Target, the Helicobacter pimelyl-ACP methyl ester esterase BioV: MKKFPNFFSGFCFQNEGVLFEHLANLQMPYSFSGFSYGSILAFRATLQSLKNHQRVQKLNLFSPAFFQNQSPAFLRMQILGYKQNPQNYIKKFLDLCHFNHQNFLKIGTLEELQDLLYFQWNPKDLEWLVAQGVEIEVFLGAKDQVICAESVRRFFTPFAQIRIYANHSHCLQDIRA

Starting antibody Fv, numbered sequentially along each chain: VH: EVQLQQSGPVLVKPGASVKISCKASGYTLNSGQMHWVRQSNGKSLEWIGRIFTLSGGASYKHNFKDKASLTVDKSSSTAYMELHSLTSEDSAVYYCARGLFHYWGQGTTLTVSS VL: QAVVTQESALTTSPGETVTLTCRSSTGADAGSVHVNWVQEKPDHLFTGLIAGASYRAPGVPARFSGSLIGDKAALTITGAQTEDEAIYFCALFYDGVWVFGGGTKLTVL

Predicted starting complex, target first:
């Protein structure tokens, strides 16, 4: 299976980078890419590389995990749902993704779910990336049922080039097909 | 450290097109954002648009969508703005600005005279 | 389209603290951290001061600070100096576009 060493997988996903290579060059030098939760991981890797005085020119965010628009009660409900029945929670999550190709799936952990739900994207960090010359691109499906694409667009637009696909899911696949 | 050198002043007739250049120095300027802004009447600033210098993707304020075309030549670290169908109302000083308006070029005076 | 409002002019003295403000007609808003401040000195010399409400650009003196106060963005100069006499613009980001205010002429006497 083709590997992308600077691509970070989403919650419950593995090896799914190939699904996004038509959207961006995942093998570009000095770049990081991530899908969903993997967008947070790619962002953290970008920050770490810059702090170590290493060049980063591109950060690709595919349907970035974004839940700071949600109430504390919503976030708590997600955690309790996972604790009560992890397999049922993951099944419902994958249903919202419109995705069932087992070759790209793994069991996501509670620790990963807590990290992605409570993560706060901070404008100061993004301003710093822009000041360092990092080009940020965000890819969104207008039919995404996991994150609010409009909330993500509004937050990232001053810092990033935004691509919105009118009929695409969280996994950036056309749901009409 | 970051220097933006713009092309010199331009005098043209109405209906003409003009291409303004903005040359950046420094290797970190091969990616990120370049903005274009104009100043009319010596006081007001009007944002025209921005280009992502690595990808070449550009976006414009709606009233400049058919007026301006932004491009970049990565090999020369030079951004360009082409202005079309010029009228006297387009007479202004035009600036390039890097990042989130951190660094500005010296300005290019455009005079459109009939 | 949004209109961004700034004081047209302010006068201060060396050593004084002065605050310039910037407000949107649409109410987008102190919760938006997408505010930039730019200084124009004579002969069209533009320099970025503040990005994203509070990030001071490299080389900008520490007396310049940005903040959000209520529904306004603010640029504060703590201990103004005679070389701070300039025109100060804010830019706010709305719906994919940057909108500049009319500028505040700061006089330091």
């Amino acid at each position: 299976m083709k590997k992308f060493p600077n691509f970070f997988s989403g919650f419950c996903f593995q090896n799914e980078g190939v699904l996004f290579e038509h959207l961006a060059n995942l093998q570009m030098p000095y770049s990081f890419s991530g899908f969903s939760y993997g967008s947070i991981l790619a962002f953290r890797a970008t920050l770490q590389s810059l702090k170590n005085h290493q060049r980063v020119q591109k950060l690709n965010l595919f349907s970035p995990a974004f839940f700071q628009n949600q109430s504390p009660a919503f976030l708590r409900m997600q955690i309790l749902g996972y604790k009560q029945n992890p397999q049922n929670y993951i099944k419902k999550f994958l249903d919202l993704c419109h995705f069932n190709h087992q070759n790209f799936l793994k069991i996501g952990t509670l620790e990963e779910l807590q990290d992605l739900l409570y993560f706060q994207w901070n404008p100061k960090d993004l301003e710093w990336l822009v000041a360092q010359g990092v080009e940020i691109e965000v890819f969104l499906g207008a039919k995404d049922q996991v994150i609010c694409a409009e909330s993500v667009r509004r937050f990232f637009t001053p810092f990033a080039q935004i691509r919105i696909y009118a009929n695409h899911s969280h996994c950036l696949q056309d749901i009409r097909a | 450290e970051v220097q933006l050198q713009q092309s010199g002043p331009v005098l043209v007739k109405p209906g003409a097109s003009v291409k303004i250049s903005c040359k950046a120095s420094g290797y970190t300027l091969n990616s990120g954002q370049m903005h274009w802004v104009r100043q009319s009447n010596g006081k007001s600033l009007e944002w025209i648009g921005r280009i992502f210098t690595l990808s070449g993707g550009a976006s414009y304020k709606h009233n400049f969508k058919d007026k301006a075309s932004l491009t970049v030549d990565k090999s020369s670290s030079t951004a360009y703005m082409e202005l079309h169908s010029l009228t006297s109302e387009d007479s202004a000083v035009y600036y390039c600005a890097r990042g989130l308006f951190h660094y500005w070029g010296q300005g290019t005076t455009l005079t459109v005279s009939s | 389209q949004a209109v961004v409002t700034q004081e047209s002019a302010l006068t201060t003295s060396p050593g004084e603290t002065v605050t310039l403000t910037c407000r949107s007609s649409t109410g987008a808003d102190a919760g938006s951290v997408h505010v930039n401040w730019v200084q124009e000195k004579p002969d069209h010399l533009f320099t970025g001061l503040i990005a994203g409400a509070s990030y001071r650009a490299p080389g900008v003196p520490a007396r310049f600070s940005g903040s959000l106060i209520g529904d306004k963005a603010a640029l504060t100069i703590t201990g103004a100096q005679t070389e701070d006499e300039a025109i100060y613009f804010c830019a706010l980001f709305y719906d994919g576009v940057w909108v500049f205010g009319g500028g505040t002429k700061l006089t330091v006497l």

All structures and binding outcomes here are predictions, with no experimental measurements behind them.

## Variant 1: CDR-H1

Q: What does H:T28Y do? (H: and L: mark the antibody's heavy and light chains; target residues have no prefix.)

A: Predicted binding is essentially unchanged. Neither threonine nor the larger tyrosine keeps in contact with BioV. The starting design remains the reference, the best design so far and the base for the next variant.

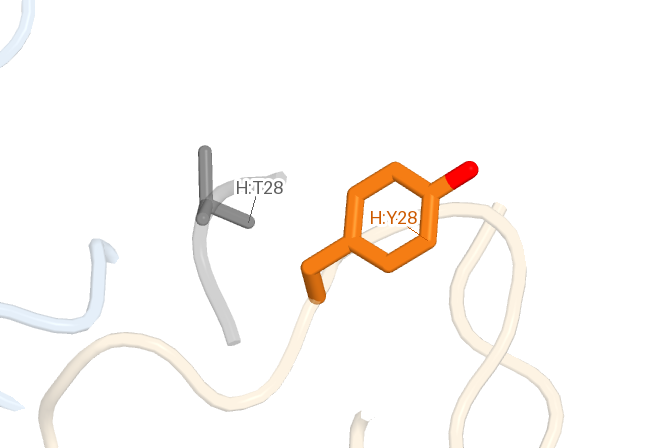
H:T28Y, with the old binder overlaid on the new pose, the old side chain gray and the new one orange; target residues, blue in these close-ups, are too distant to appear. Throughout, dashed lines are the polar contacts of just the one model drawn; the text counts only contacts that most of the models share.

## Variant 2: Both third loops

Q: How do H:L100P and L:F93L fare together?

A: This variant is expected to be a much weaker binder, so the reference stays. H:L100 rests against E127, which proline only grazes. L:F93 covers T157 and P158, while leucine holds only P158. The H:G32 backbone hydrogen bond to E135 and the H:H102 contact with A131 also disappear. Reduced packing is a plausible cause, though either swap could be responsible.

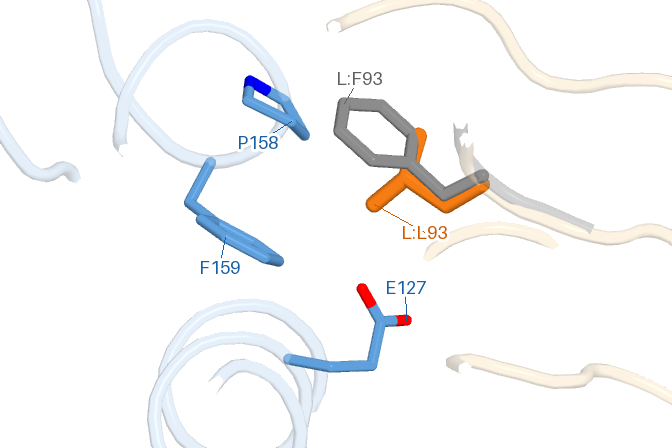
L:F93L beside E127, P158 and F159, with the old binder overlaid on the new pose.

## Variant 3: Three loops

Q: What about H:G32Y, H:Q33D, H:L54Q and L:V33E?

A: The set is predicted to weaken binding greatly and is dropped. The complex cannot be modelled reliably, so only the old contacts offer clues. H:G32 hydrogen-bonds to E135 through its backbone, and H:Q33 bonds to the backbone of F159. H:L54 lies against M28, Q57 and K58, and L:V33 against P123. Bulk in place of glycine, or polar groups in place of hydrophobic ones, could disturb this fit.

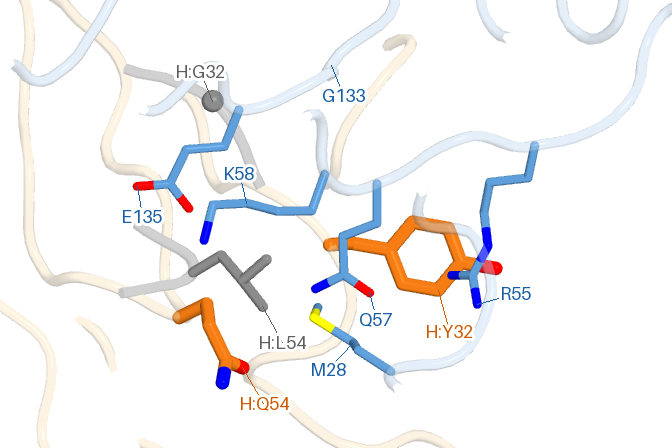
H:L54Q and H:G32Y near M28, Q57, K58, G133 and E135.

## Variant 4: Shifting charges

Q: What happens with H:S31R, H:G32E, L:G52E and L:D95S?

A: A much weaker binder is expected, and the reference stands. Again the placement is uncertain. In the reference, H:S31 touches Q57 and hydrogen-bonds to the G133 backbone, L:D95 forms a salt bridge with R153, and L:G52 has no lasting contact. Serine cannot keep that salt bridge, and glutamate at H:32 may be repelled by E135.

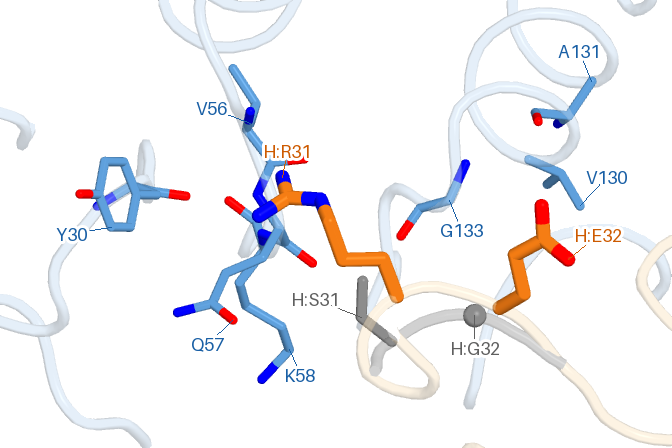
H:S31R and H:G32E near Q57, K58, A131 and G133, with the variant overlaid on the earlier pose.

## Variant 5: Mostly the light chain

Q: Where do H:S55T, L:G31D, L:H34Y and L:W98Y lead?

A: They are predicted to strengthen binding, and all four enter the new reference. Tyrosine at L:34 keeps histidine's packing with P158 and F159, and also reaches E127, touching it and forming a hydrogen bond. Nearby, L:Y55 gains contact with A131.

The other swaps change little. H:T55 keeps serine's hydrogen bonds to E135 and Q161, L:D31 makes no stable contact, and L:98 still just brushes P158. L:H34Y is a likely contributor, but this variant does not isolate it.

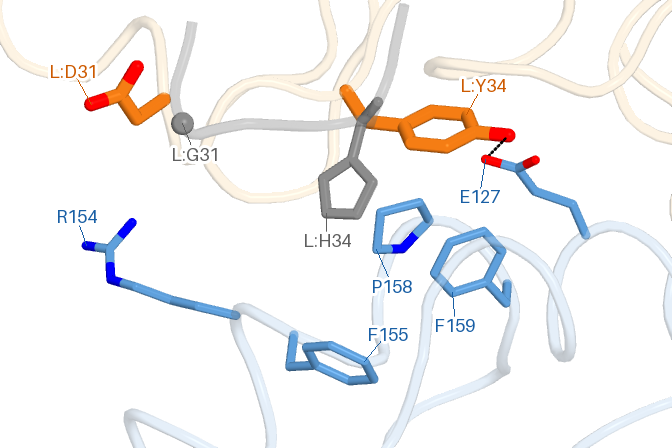
L:H34Y and L:G31D with E127, R154, F155, P158 and F159.

## Variant 6: Acids in CDR-H1

Q: What is the effect of H:N30D with H:G32E?

A: The pair is predicted to weaken binding and is not kept. Aspartate at H:30 turns a glancing contact with R55 into a salt bridge. Glutamate at H:32, however, loses glycine's backbone hydrogen bond to E135. That loss may outweigh the bridge, since exposed charge pairs often contribute little in water.

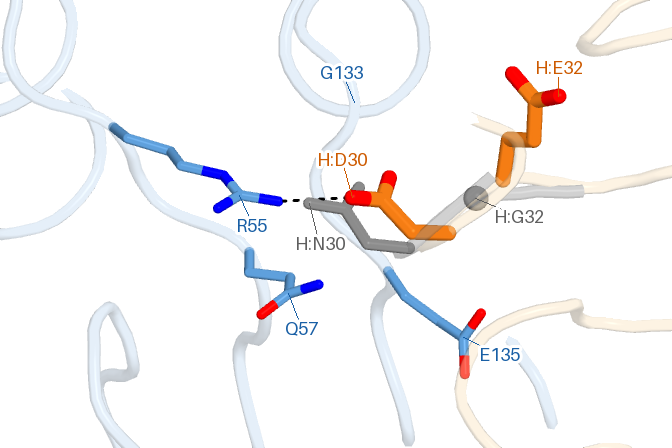
H:N30D and H:G32E near R55, Q57, G133 and E135.

## Variant 7: Four loops

Q: How does the design respond to H:G57T, H:H102M, L:Y55E and L:F93V?

A: It is expected to be a far weaker binder, leaving the reference in place. L:Y55 lies against E127 and A131, and glutamate loses both contacts, perhaps repelled by E127. H:M102 gives up A131, and H:R50 loses its hydrogen bond to the P158 backbone. L:V93 still touches T157 and P158. H:T57 gains packing with Q161 and L:Y98 bonds to the P158 backbone, but these gains apparently fall short.

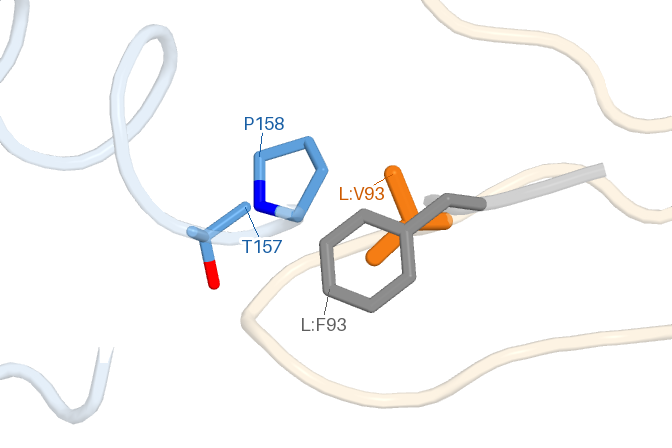
L:F93V beside T157 and P158.

## Variant 8: The second loops

Q: And H:F52M paired with L:Y55E?

A: Binding is predicted to weaken sharply, so neither is kept. The H:F52 ring spans E135, A160 and Q161, while flexible methionine retains only A160 and Q161. L:E55 loses A131 and hardly meets E127. Neighbors rearrange: H:Q33 trades its bond to the P158 backbone for contact with V130, H:T53 gains a bond to E135, and H:T55 reaches K58. These shifts seem unable to replace the aromatic rings.

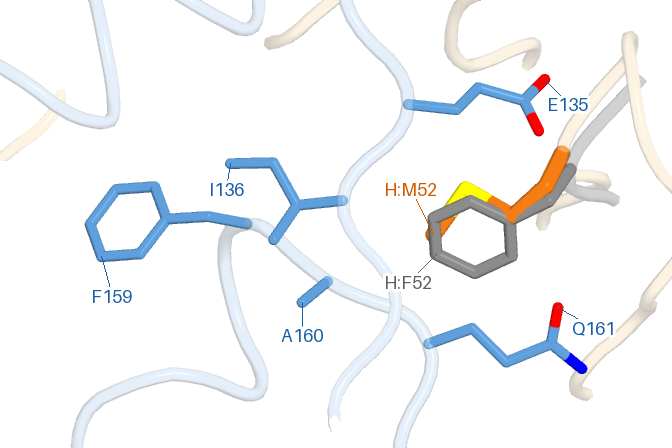
H:F52M among E135, I136, F159, A160 and Q161.

## Variant 9: CDR-L3

Q: What does L:G96N do alone?

A: No real change in binding is predicted, and the reference keeps its glycine. Asparagine turns a faint contact with T157 into a hydrogen bond, which may only repay the cost of displacing water from both partners.

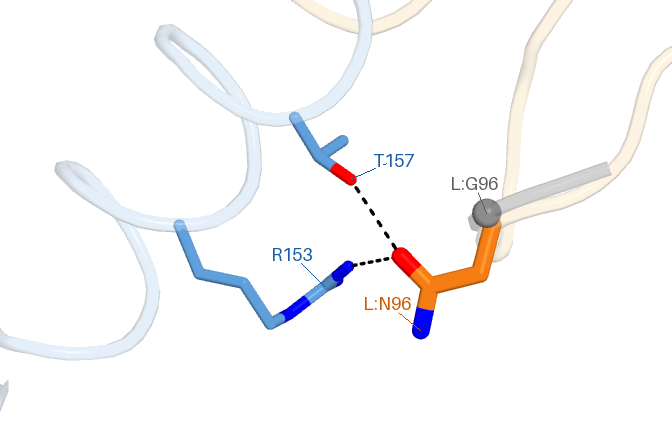
L:G96N beside R153 and T157.

## Variant 10: Methionine out, methionine in

Q: How do H:M34L and H:H102M turn out?

A: The result is expected to be a stronger binder and becomes the reference. Neither residue at H:34 holds a target contact, and H:M102 loses histidine's contact with A131, while H:N30 gains a backbone hydrogen bond to Q57. These contacts do not clearly explain the gain. H:H102M also appeared in variant 7, a reminder that a group's outcome says little about any one member.

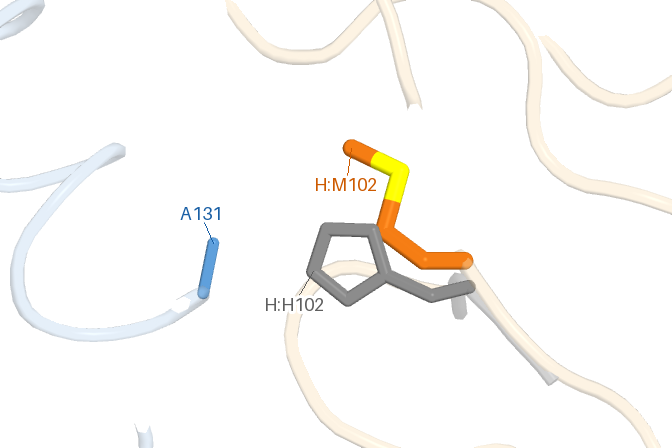
H:H102M near A131.

## Variant 11: Moving glycines

Q: What follows from H:N30G, H:G32L, H:G57D and L:D29G?

A: These swaps are predicted to weaken binding substantially and are discarded. No dependable model of the complex emerges. In the reference, H:N30 and H:G32 bond through their backbones to Q57 and E135 respectively, H:G57 skims Q161, and L:D29 has no stable contact. Adding or removing glycine changes the shapes a loop can take, which could misalign those bonds.

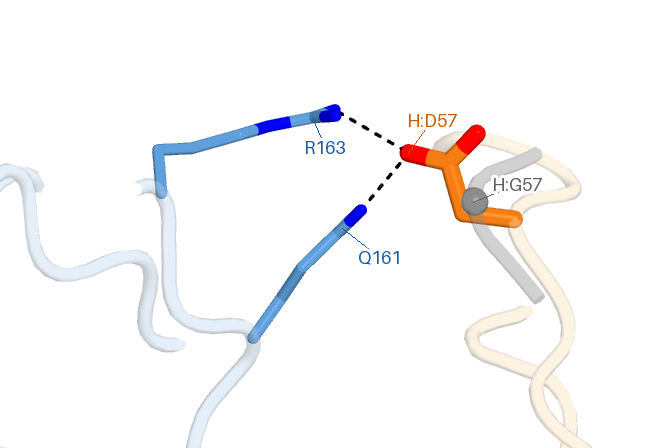
H:G57D near Q161 and R163.

## Variant 12: Hydrophobic replacements

Q: What comes of H:L54V and H:R98F?

A: Predicted binding holds about level, so the reference stays. Valine loses Q57 but keeps M28, K58 and E135, including the backbone hydrogen bond. H:F98 and H:Y27 settle against G133, with H:Y27 also bonding to its backbone, while H:T55 loses a bond to E135. Gains and losses may cancel.

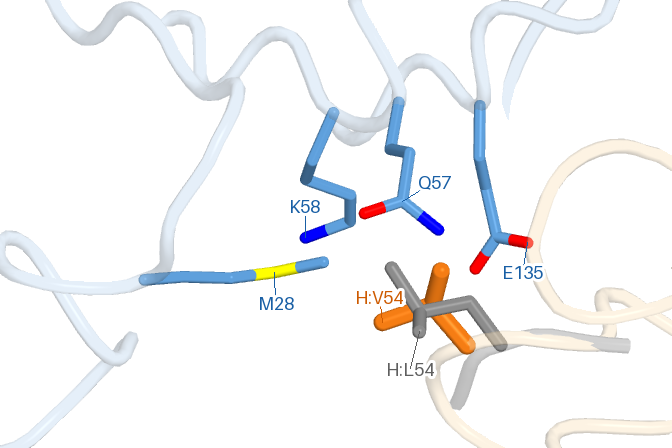
H:L54V among M28, Q57, K58 and E135.

## Variant 13: Across both chains

Q: What about H:R50K, H:F52V, H:G99N and L:Y55L?

A: Expect a much weaker binder, which is not carried forward. Its position on BioV is uncertain. In the reference, H:R50 hydrogen-bonds to the T157 and P158 backbone, and H:G99 just reaches V130. H:F52 covers E135, A160 and Q161, while L:Y55 covers E127, W128 and A131. Lysine lacks arginine's broad bonding group, and smaller side chains may not fill the space the rings leave.

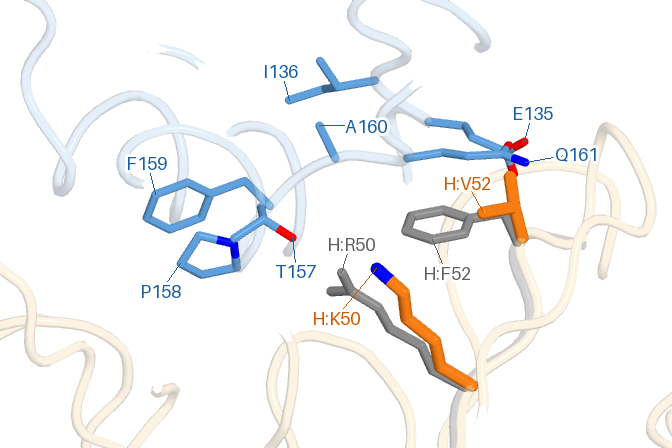
H:F52V and H:R50K near E135, T157, P158, A160 and Q161, with the variant overlaid on the earlier pose.

## Variant 14: CDR-H2

Q: What does H:T53L do by itself?

A: It is predicted to strengthen binding and joins the reference. Leucine keeps threonine's backbone hydrogen bond to E135 and adds no contact, while H:N30 loses its backbone bond to Q57 and H:T55 loses a bond to E135. The swap earns the credit, but the contacts do not show why.

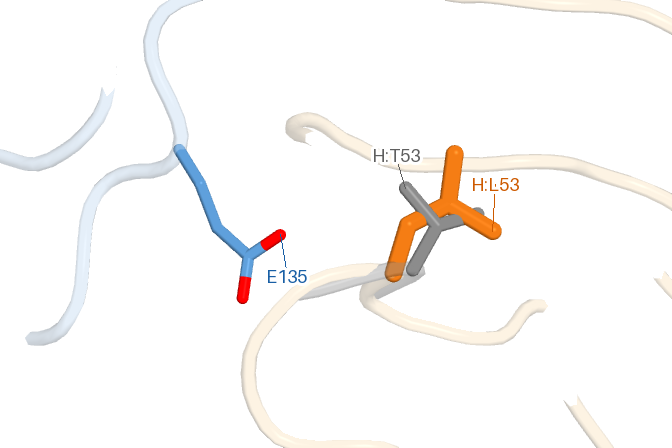
H:T53L beside E135.

## Variant 15: Asparagines in CDR-H2

Q: How do H:F52N and H:L54N compare with the reference?

A: A large weakening of binding is predicted, with no trustworthy placement, and both are dropped. In the reference, H:F52 and H:L54 cover a patch running from M28 and K58 across E135 to Q161. Even charged residues have hydrocarbon stems, which small, polar asparagine probably covers poorly.

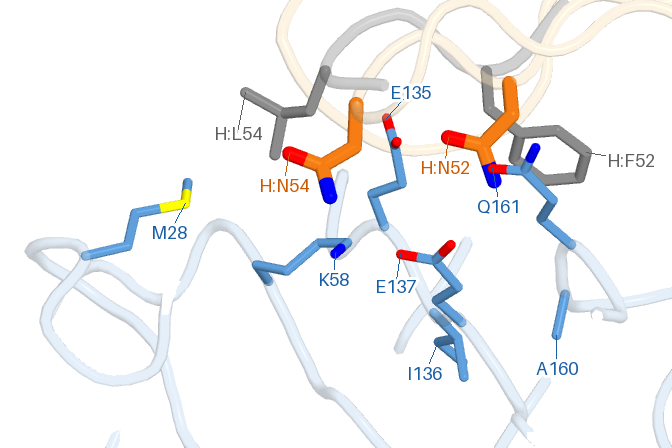
H:L54N and H:F52N near M28, K58, E135, A160 and Q161, with the variant overlaid on the earlier pose.

## Variant 16: One hydroxyl

Q: What happens with L:Y34F?

A: It is expected to be a weaker binder, so tyrosine stays. Phenylalanine still touches E127, P158 and F159 but lacks the hydroxyl that bonds to E127. L:Y55 also slips off E127, and a new backbone bond from L:A53 to E127 does not appear to compensate. This single swap suggests that the hydroxyl matters, supporting the reading of variant 5.

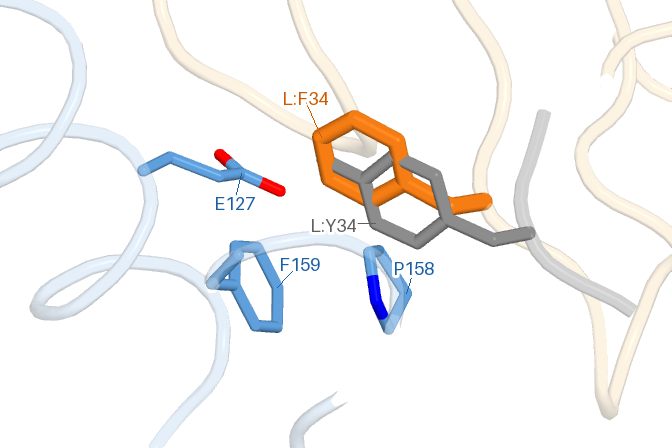
L:Y34F with E127, P158 and F159.

## What BioV wants from a binder

The best design is variant 14, expected to be a much stronger binder than the start. It carries H:M34L, H:T53L, H:S55T, H:H102M, L:G31D, L:H34Y and L:W98Y.

Final sequence: VH: EVQLQQSGPVLVKPGASVKISCKASGYTLNSGQLHWVRQSNGKSLEWIGRIFLLTGGASYKHNFKDKASLTVDKSSSTAYMELHSLTSEDSAVYYCARGLFMYWGQGTTLTVSS VL: QAVVTQESALTTSPGETVTLTCRSSTGADADSVYVNWVQEKPDHLFTGLIAGASYRAPGVPARFSGSLIGDKAALTITGAQTEDEAIYFCALFYDGVYVFGGGTKLTVL

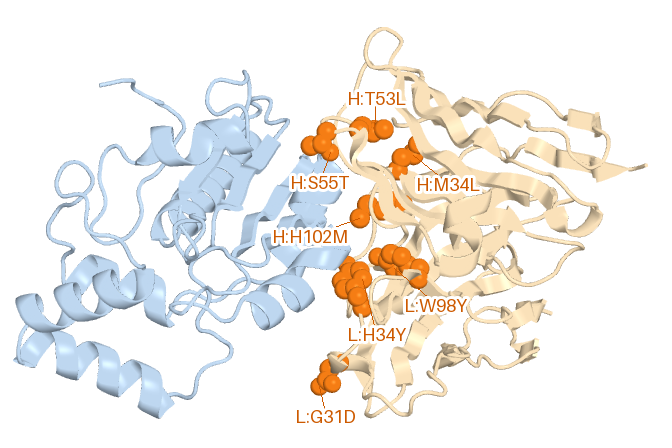
The final complex, with BioV pale blue, the binder pale orange and side chains changed from the start as orange spheres.

In this confidently modelled interface, the backbones of H:G32, H:L53, H:L54 and H:T55 hydrogen-bond to E135. The predictions favor glycine at H:32, leucine over threonine at H:53, an aromatic ring at H:52 and a hydrophobic side chain at H:54, where valine seems tolerated. Small hydroxyl residues suit H:31 and H:55, bonding to the G133 backbone and Q161 respectively.

Around T157 to F159, they favor keeping H:Q33 and H:R50 as partners for the target's backbone, with L:F93 for packing. Along the helix from E127 to A131, they favor hydrophobic H:L100, H:M102 (which touches A131 in the final model) and tyrosines at L:34 and L:55. The clearest side-chain requirement is at L:34: a ring against P158 and F159, with a hydroxyl for E127.

The predictions argue against acids facing E127 or E135, any side chain at H:32, and smaller or more polar replacements for the aromatic rings at H:52, L:55 and L:93, although these swaps were all tried in groups. An extra hydrogen bond or salt bridge is no guarantee of stronger predicted binding.